# Mutations in a minibinder against a Rieske domain-containing protein

Target, a Rieske domain-containing protein from Pseudomonadota: MSRVEAQTMAFDPPEASPGPWIDIGAAEDLPPGTMQRYESEGQRILIANIDGTPFAVDDTCTHEDASLYMGALQGDKVKCPLHGSRFCLRDGRALDEPAEIDLVCYPARFQNSRVEIVLTPRLD

Starting minibinder, 87 residues: QKRKRYRVWLGNKKTGEQKQKDVEAVNPYKEDKEKGIIKFTFYDKDDKIVLLIVPFEEIKSARISEKIGLYQIKLKDGKVIIIKRLP

The predicted pose of the binder on its target:
Amino acid sequence: MSRVEAQTMAFDPPEASPGPWIDIGAAEDLPPGTMQRYESEGQRILIANIDGTPFAVDDTCTHEDASLYMGALQGDKVKCPLHGSRFCLRDGRALDEPAEIDLVCYPARFQNSRVEIVLTPRLD
Amino acid sequence: QKRKRYRVWLGNKKTGEQKQKDVEAVNPYKEDKEKGIIKFTFYDKDDKIVLLIVPFEEIKSARISEKIGLYQIKLKDGKVIIIKRLP
Repeated sequence: MSRVEAQTMAFDPPEASPGPWIDIGAAEDLPPGTMQRYESEGQRILIANIDGTPFAVDDTCTHEDASLYMGALQGDKVKCPLHGSRFCLRDGRALDEPAEIDLVCYPARFQNSRVEIVLTPRLD
Repeated sequence: QKRKRYRVWLGNKKTGEQKQKDVEAVNPYKEDKEKGIIKFTFYDKDDKIVLLIVPFEEIKSARISEKIGLYQIKLKDGKVIIIKRLP
């Protein structure tokens, strides 16, 4: 049997800050009460403008493999098109069964008339 | 059994520090109730085994779906673990 060394993954010394802000489009193309989907390397992100503030979350519903972009934006909540679970876009909280798992959230902002996000999860 | 790709984020809410690592696994998640731990088993890019071990008593909350490959663990000390299966 070949020697296999197990290593424990741990927090190392601090690395660089979360990844860079990525320009994903013109702010005018994301007016209040609308949402868009961004995709990079198979990772899909839902971005919504809630009363002038952009919020970004995973596009995949946490109950079933469904795109939340194909659902309905209802104020600061998105409703999954498959079984109707709603999620709060501000913090990703799953609000209705059958979903029990919160969405991963990402930093989002309007900057210089652009929509920008960071692909590293928001930790709060 | 085919290995799948996973992305692991390890973050600290108190310092704002984050670390990201891509790994592979076949069914990485296991609870060991006798030891009182959650254990993830991964393979790194050099095909070496990498373990992530989380004692139950350190967990503030855990939200886990193996079906969609999403694991979210918040620790009492402000550390956060997010693991997501990649396409």

The site consists mostly of target loops. It spans the N-terminal segment around Met9 and Phe11, a nonpolar patch around Pro121 and Leu123, and an acidic region that includes Asp58, Glu64 and Asp102. All structures and binding effects here are computed estimates that experiments would have to confirm.

Each design is made from the baseline, the best binder so far, and compared with it. Mutations carry forward only when a design becomes the new baseline.

## L70V

Binder Leu70, on strand 7, lightly contacts target Thr62, Ile101, Asp102 and Val104. The L70V change decreases the binder's predicted affinity. Valine keeps only a marginal contact with target Ile101, which suggests that leucine's extra reach is useful.

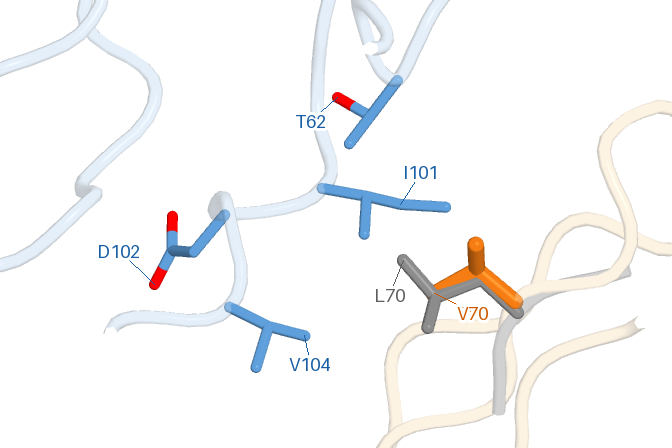
L70V, with the old side chain in gray, the new one in orange and target Thr62, Ile101, Asp102 and Val104 in blue. Here and below, any dashes link polar atoms that lie close in one sampled model; only those that persist from model to model count as bonds in the text.

## G11V/I68W

Binder Gly11, on strand 1, grazes target Phe11 and Leu123, while the binder's loop residue Ile68 rests against target Thr62. G11V/I68W yields a binder expected to grip the target far less firmly than the baseline. It cannot be placed reliably on the target, so there are no contacts to interpret. Added bulk at either position could be responsible.

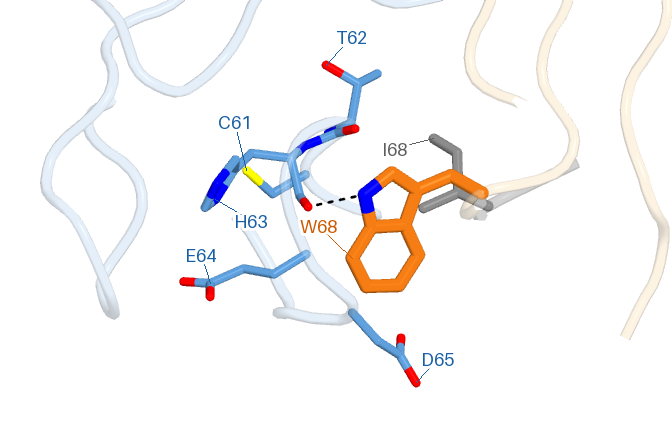
I68W with target residues Cys61 through Asp65.

## Q72V

Binder Gln72, on strand 7, hydrogen-bonds to the backbone of target Asp102. In silico, the Q72V variant's affinity is about level with the baseline. Valine makes no stable contact, but binder Lys67 and Ile68 now pack against target Glu64, and binder Leu70 against target Thr62. These gains may offset the lost hydrogen bond.

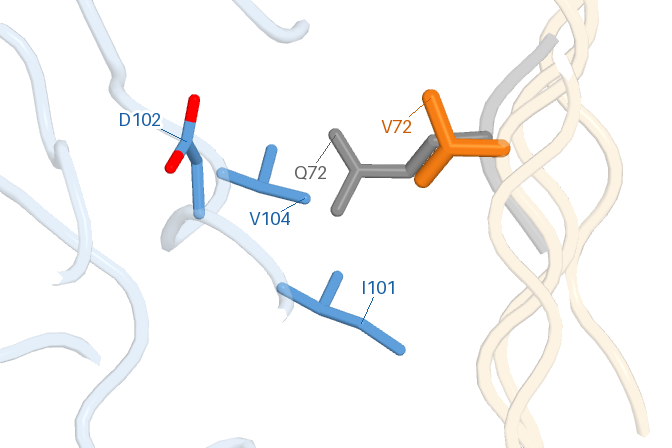
Q72V with target Ile101, Asp102 and Val104.

## Q18R/K84R

Binder Gln18, on strand 2, lies against target Pro18 and Leu123 and hydrogen-bonds to the target's Pro121 backbone. Binder Lys84, on strand 8, forms a salt bridge with target Asp58. In the Q18R/K84R variant, the modelled bond with the target is about as strong as in the baseline.

Arg18 keeps the hydrogen bond and touches target Ser17 and Leu123. Arg84 keeps the salt bridge and adds a hydrogen bond to target Tyr106. Both arginines appear to fill much the same roles as the residues they replace.

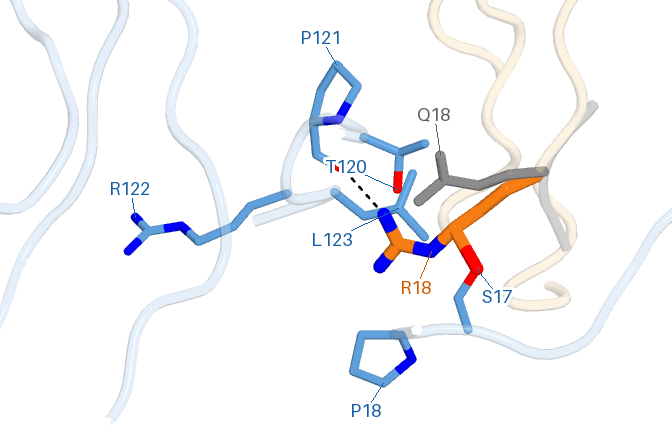
Q18R with target Ser17, Pro18 and Thr120 through Leu123.

## L70F

Phenylalanine replaces binder Leu70, which skims target Thr62, Ile101, Asp102 and Val104. The predicted grip of the L70F variant loosens sharply, and no dependable binding geometry emerges. Together with the valine result, this suggests a space that suits leucine's length but cannot take a rigid aromatic ring.

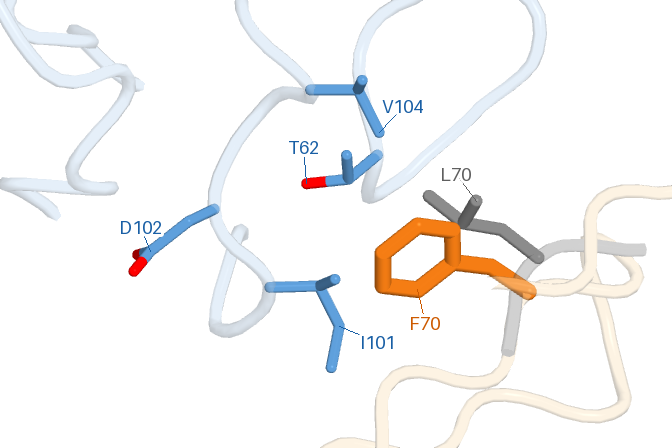
L70F with target Thr62, Ile101, Asp102 and Val104.

## I49L

Binder Ile49, on strand 5, sits against target Val4 and Ala6 and pairs its backbone with target Gln7. The I49L change leaves computed affinity essentially unaltered. Leucine loses target Val4 but retains the other contacts. The backbone pairing probably depends little on which of these similar side chains is present.

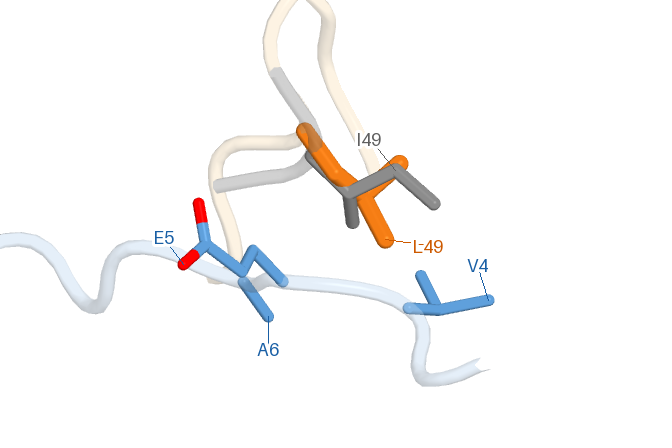
I49L with target Val4, Glu5 and Ala6.

## L51I/Q72K

Binder Leu51, on strand 5, touches target Ala6 and shares backbone hydrogen bonds with target Gln7 and Met9. Binder Gln72 bonds to the target's Asp102 backbone. L51I/Q72K yields a binder predicted to hold on about as firmly as the baseline.

Ile51 keeps only the bond to target Gln7, while Lys72 preserves the one to target Asp102. New packing of binder Lys67 and Ile68 against target Glu64 may balance the losses.

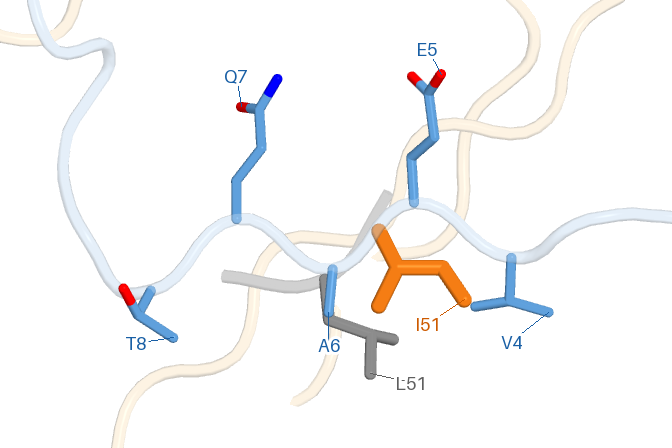
L51I with target residues Val4 through Thr8.

## Q18I

Isoleucine replaces binder Gln18, which contacts target Pro18 and Leu123 and bonds to the backbone of target Pro121. In silico, the Q18I variant's affinity improves greatly, and it becomes the baseline.

Ile18 nestles against target Pro18 and Thr120. Binder Trp9 gains contact with target Gln43, and binder Ile68 with target Glu64. A branched hydrophobic side chain likely suits this proline-rich surface better than a polar one, which must shed water to form its hydrogen bond.

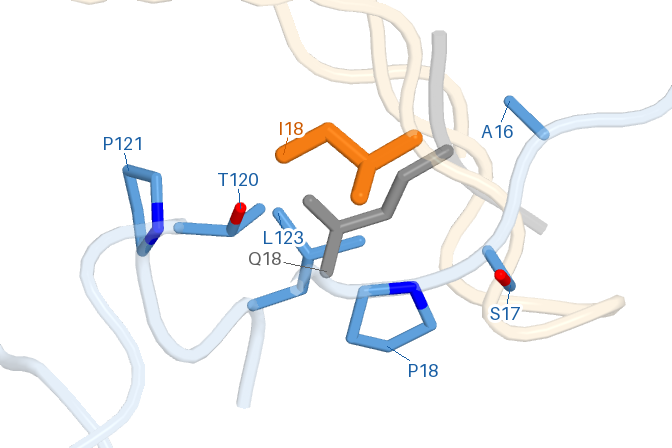
Q18I with target Ala16, Ser17, Pro18, Thr120, Pro121 and Leu123.

## K67D/I68E

In a binder loop, Lys67 forms a salt bridge with target Glu64, and Ile68 leans on target Thr62 and Glu64. In the K67D/I68E variant, binding is predicted to be far weaker than in the baseline.

Asp67 has no lasting contact, and Glu68 retains only target Thr62. Two carboxylates near target Glu64 plausibly turn attraction into repulsion, although their separate effects are unknown.

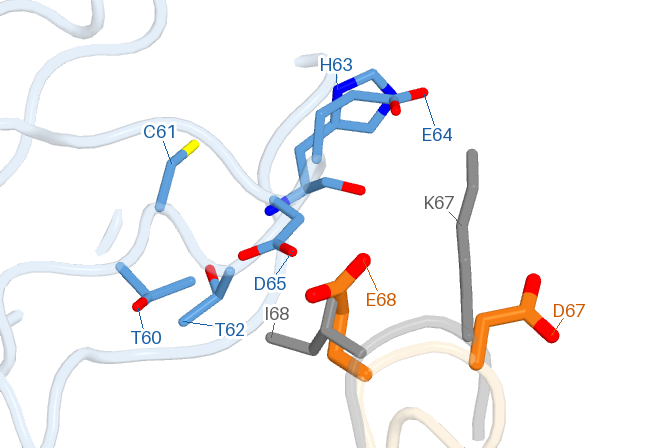
K67D/I68E with target residues Thr60 through Asp65.

## G11N

Binder Gly11 lies just within reach of target Phe11 and Leu123. The modelled grip of the G11N variant loosens greatly. Asparagine presses against target Leu123, but binder Leu10 loses target Met9 and binder Lys79 loses target Phe11. A side chain here may disturb the neighboring packing, which would also fit the G11V/I68W result.

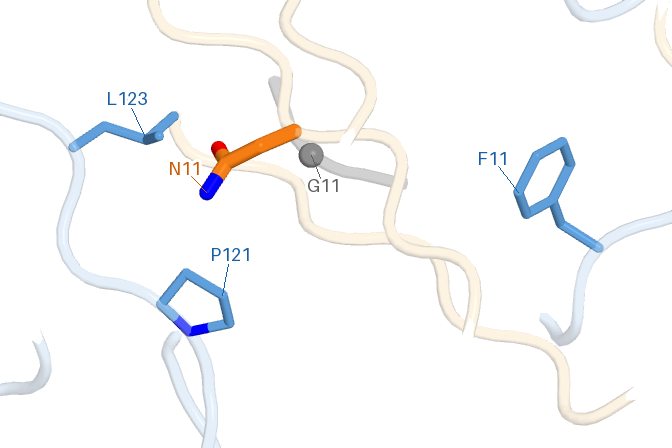
G11N with target Phe11, Pro121 and Leu123.

## I53V

Binder Ile53, on strand 5, has no consistent target contact in this baseline. The I53V change has little effect on predicted affinity. Valine does not engage the target either, so the missing methyl group probably matters little.

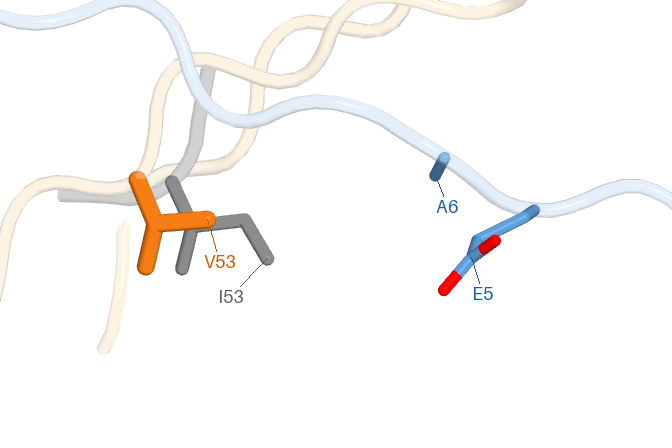
I53V with target Glu5 and Ala6.

## L51T/R63Q

In this baseline, binder Leu51 only brushes target Thr8 and Met9, while binder Arg63, on strand 6, rests on target Ile101. L51T/R63Q yields a binder expected to grip the target more firmly. Both mutations join Q18I in the new baseline.

Thr51 makes a backbone hydrogen bond with target Thr8. Gln63 bonds to the backbone of target Glu100 and Asp102 and packs against target Ile101 and Asp102. Binder Gln20 also gains backbone pairing with target Asp12, though some packing elsewhere is lost. The added hydrogen bonds may explain the gain, but neither mutation can be credited alone.

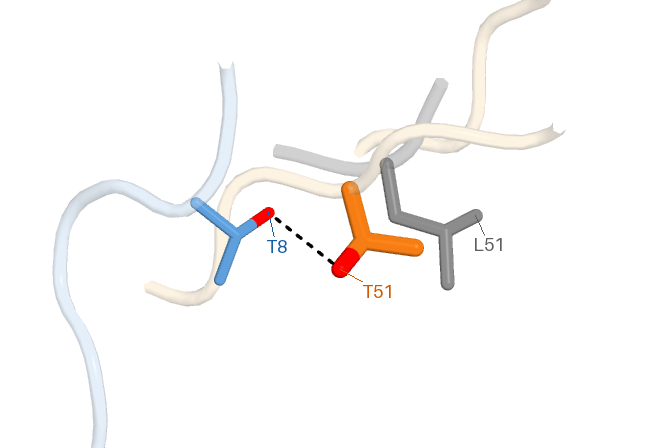
L51T with target Thr8.

## K21W

Binder Lys21, on strand 2, runs along target Met9, Ala10 and Phe11 and hydrogen-bonds to that alanine's backbone. In silico, the K21W variant's affinity is roughly on par with the baseline.

Tryptophan covers target Thr8, Phe11 and Pro14 and bonds to the target's Asp12 backbone. However, binder Val8, Leu10 and Lys19 all lose target Phe11, so the large ring seems to trade one set of contacts for another.

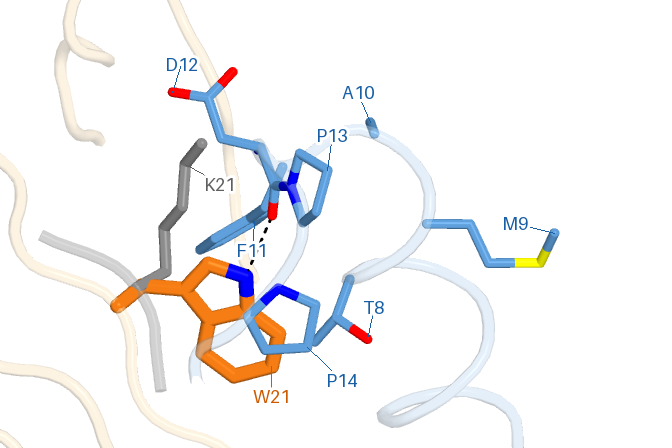
K21W with target residues Thr8 through Pro14.

## I18S/T51M

Binder Ile18 now sits against target Thr120 and Pro121, and binder Thr51 bonds to target Thr8. In the I18S/T51M variant, computed binding is weaker than in the baseline.

Ser18 only grazes its target neighbors. Met51 touches target Ala6 and pairs with the backbone of target Gln7 and Met9, while binder Gln20 loses its pairing with target Asp12. Reduced hydrophobic packing at binder position 18 is a plausible cause, but methionine may contribute.

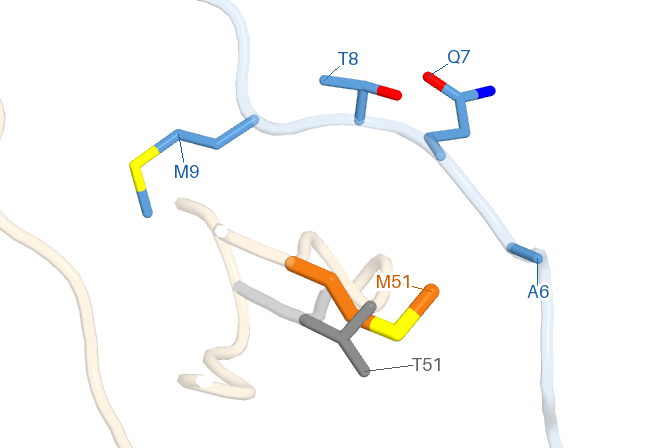
T51M with target residues Ala6 through Met9.

## S65F/K84S

Binder Ser65, on strand 6, makes glancing contact with target Ile101. Binder Lys84 forms a salt bridge with target Asp58 and a hydrogen bond with target Tyr106. The predicted grip of the S65F/K84S variant becomes much looser.

Phe65 reaches target Thr62, His63 and Ile101, while Ser84 has no stable partner. Losing lysine's polar contacts may outweigh the new packing, though the ring itself could also be unfavorable.

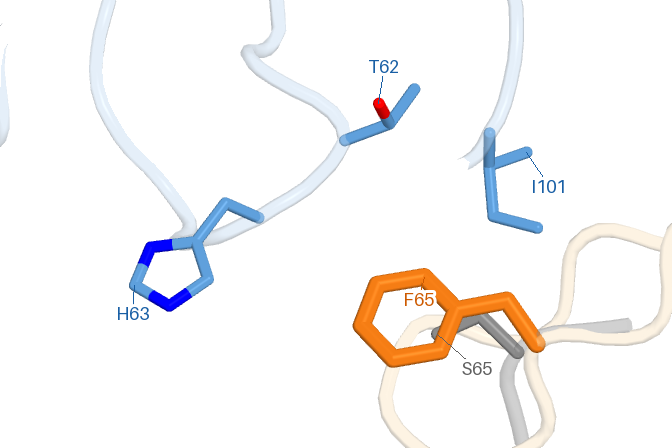
S65F with target Thr62, His63 and Ile101.

## L10H

Binder Leu10, on strand 1, lies against target Phe11. The L10H change leaves expected affinity about the same. Histidine keeps that contact, suggesting that either side chain can sit against the aromatic ring.

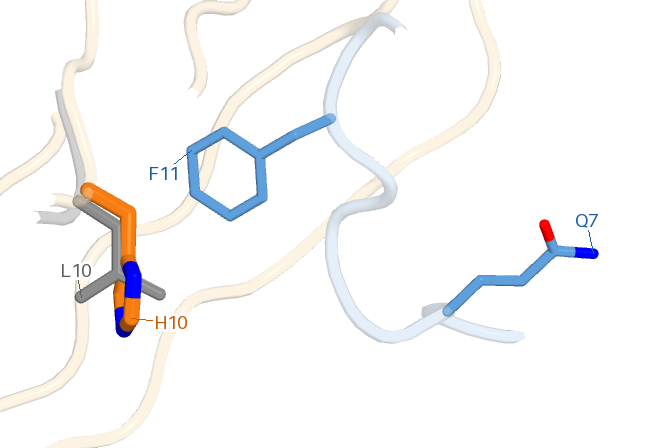
L10H with target Gln7 and Phe11.

## The final binder and what the target favors

The best design is Q18I/L51T/R63Q. Its interface is modelled with confidence, and it is predicted to bind far better than the starting minibinder.

Final sequence: QKRKRYRVWLGNKKTGEIKQKDVEAVNPYKEDKEKGIIKFTFYDKDDKIVTLIVPFEEIKSAQISEKIGLYQIKLKDGKVIIIKRLP

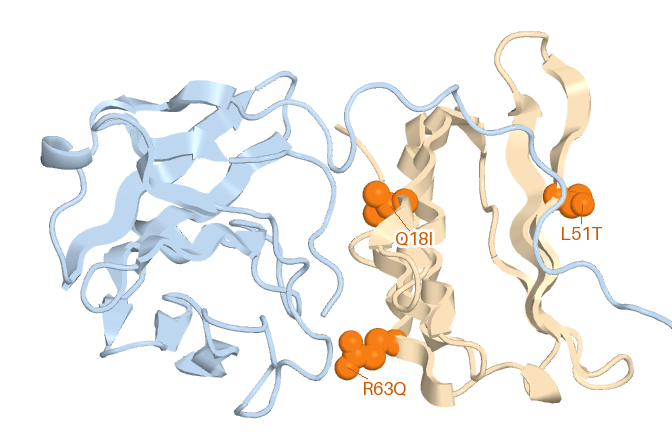
The whole final complex, with the target in pale blue, the binder in pale orange and the side chains changed by Q18I/L51T/R63Q as orange spheres.

At the target's nonpolar patch, the predictions favor a branched hydrophobic residue at binder position 18, the clearest gain from a single mutation. Binder Trp9, Val80 and Ile82 also cover this patch, although none is varied here.

Along the target's N-terminal segment, binder Gln20, Thr51 and Ile53 make backbone hydrogen bonds, while binder Val8, Leu10, Lys19 and Lys21 surround target Phe11. Substitutions at binder positions 10, 21, 49 and 53 are tolerated without predicted gain.

At the acidic region, the predictions favor keeping positive charge at binder positions 67 and 84, though the evidence comes from paired mutations. They also favor leucine at binder position 70, and hydrogen-bonding glutamine at 63 in combination with threonine at 51.

The predictions argue against giving binder Gly11 a side chain, shortening binder Leu70 or making it aromatic, and turning the binder's 67–68 loop acidic. They also disfavor both combinations that put serine at binder position 18 or 84.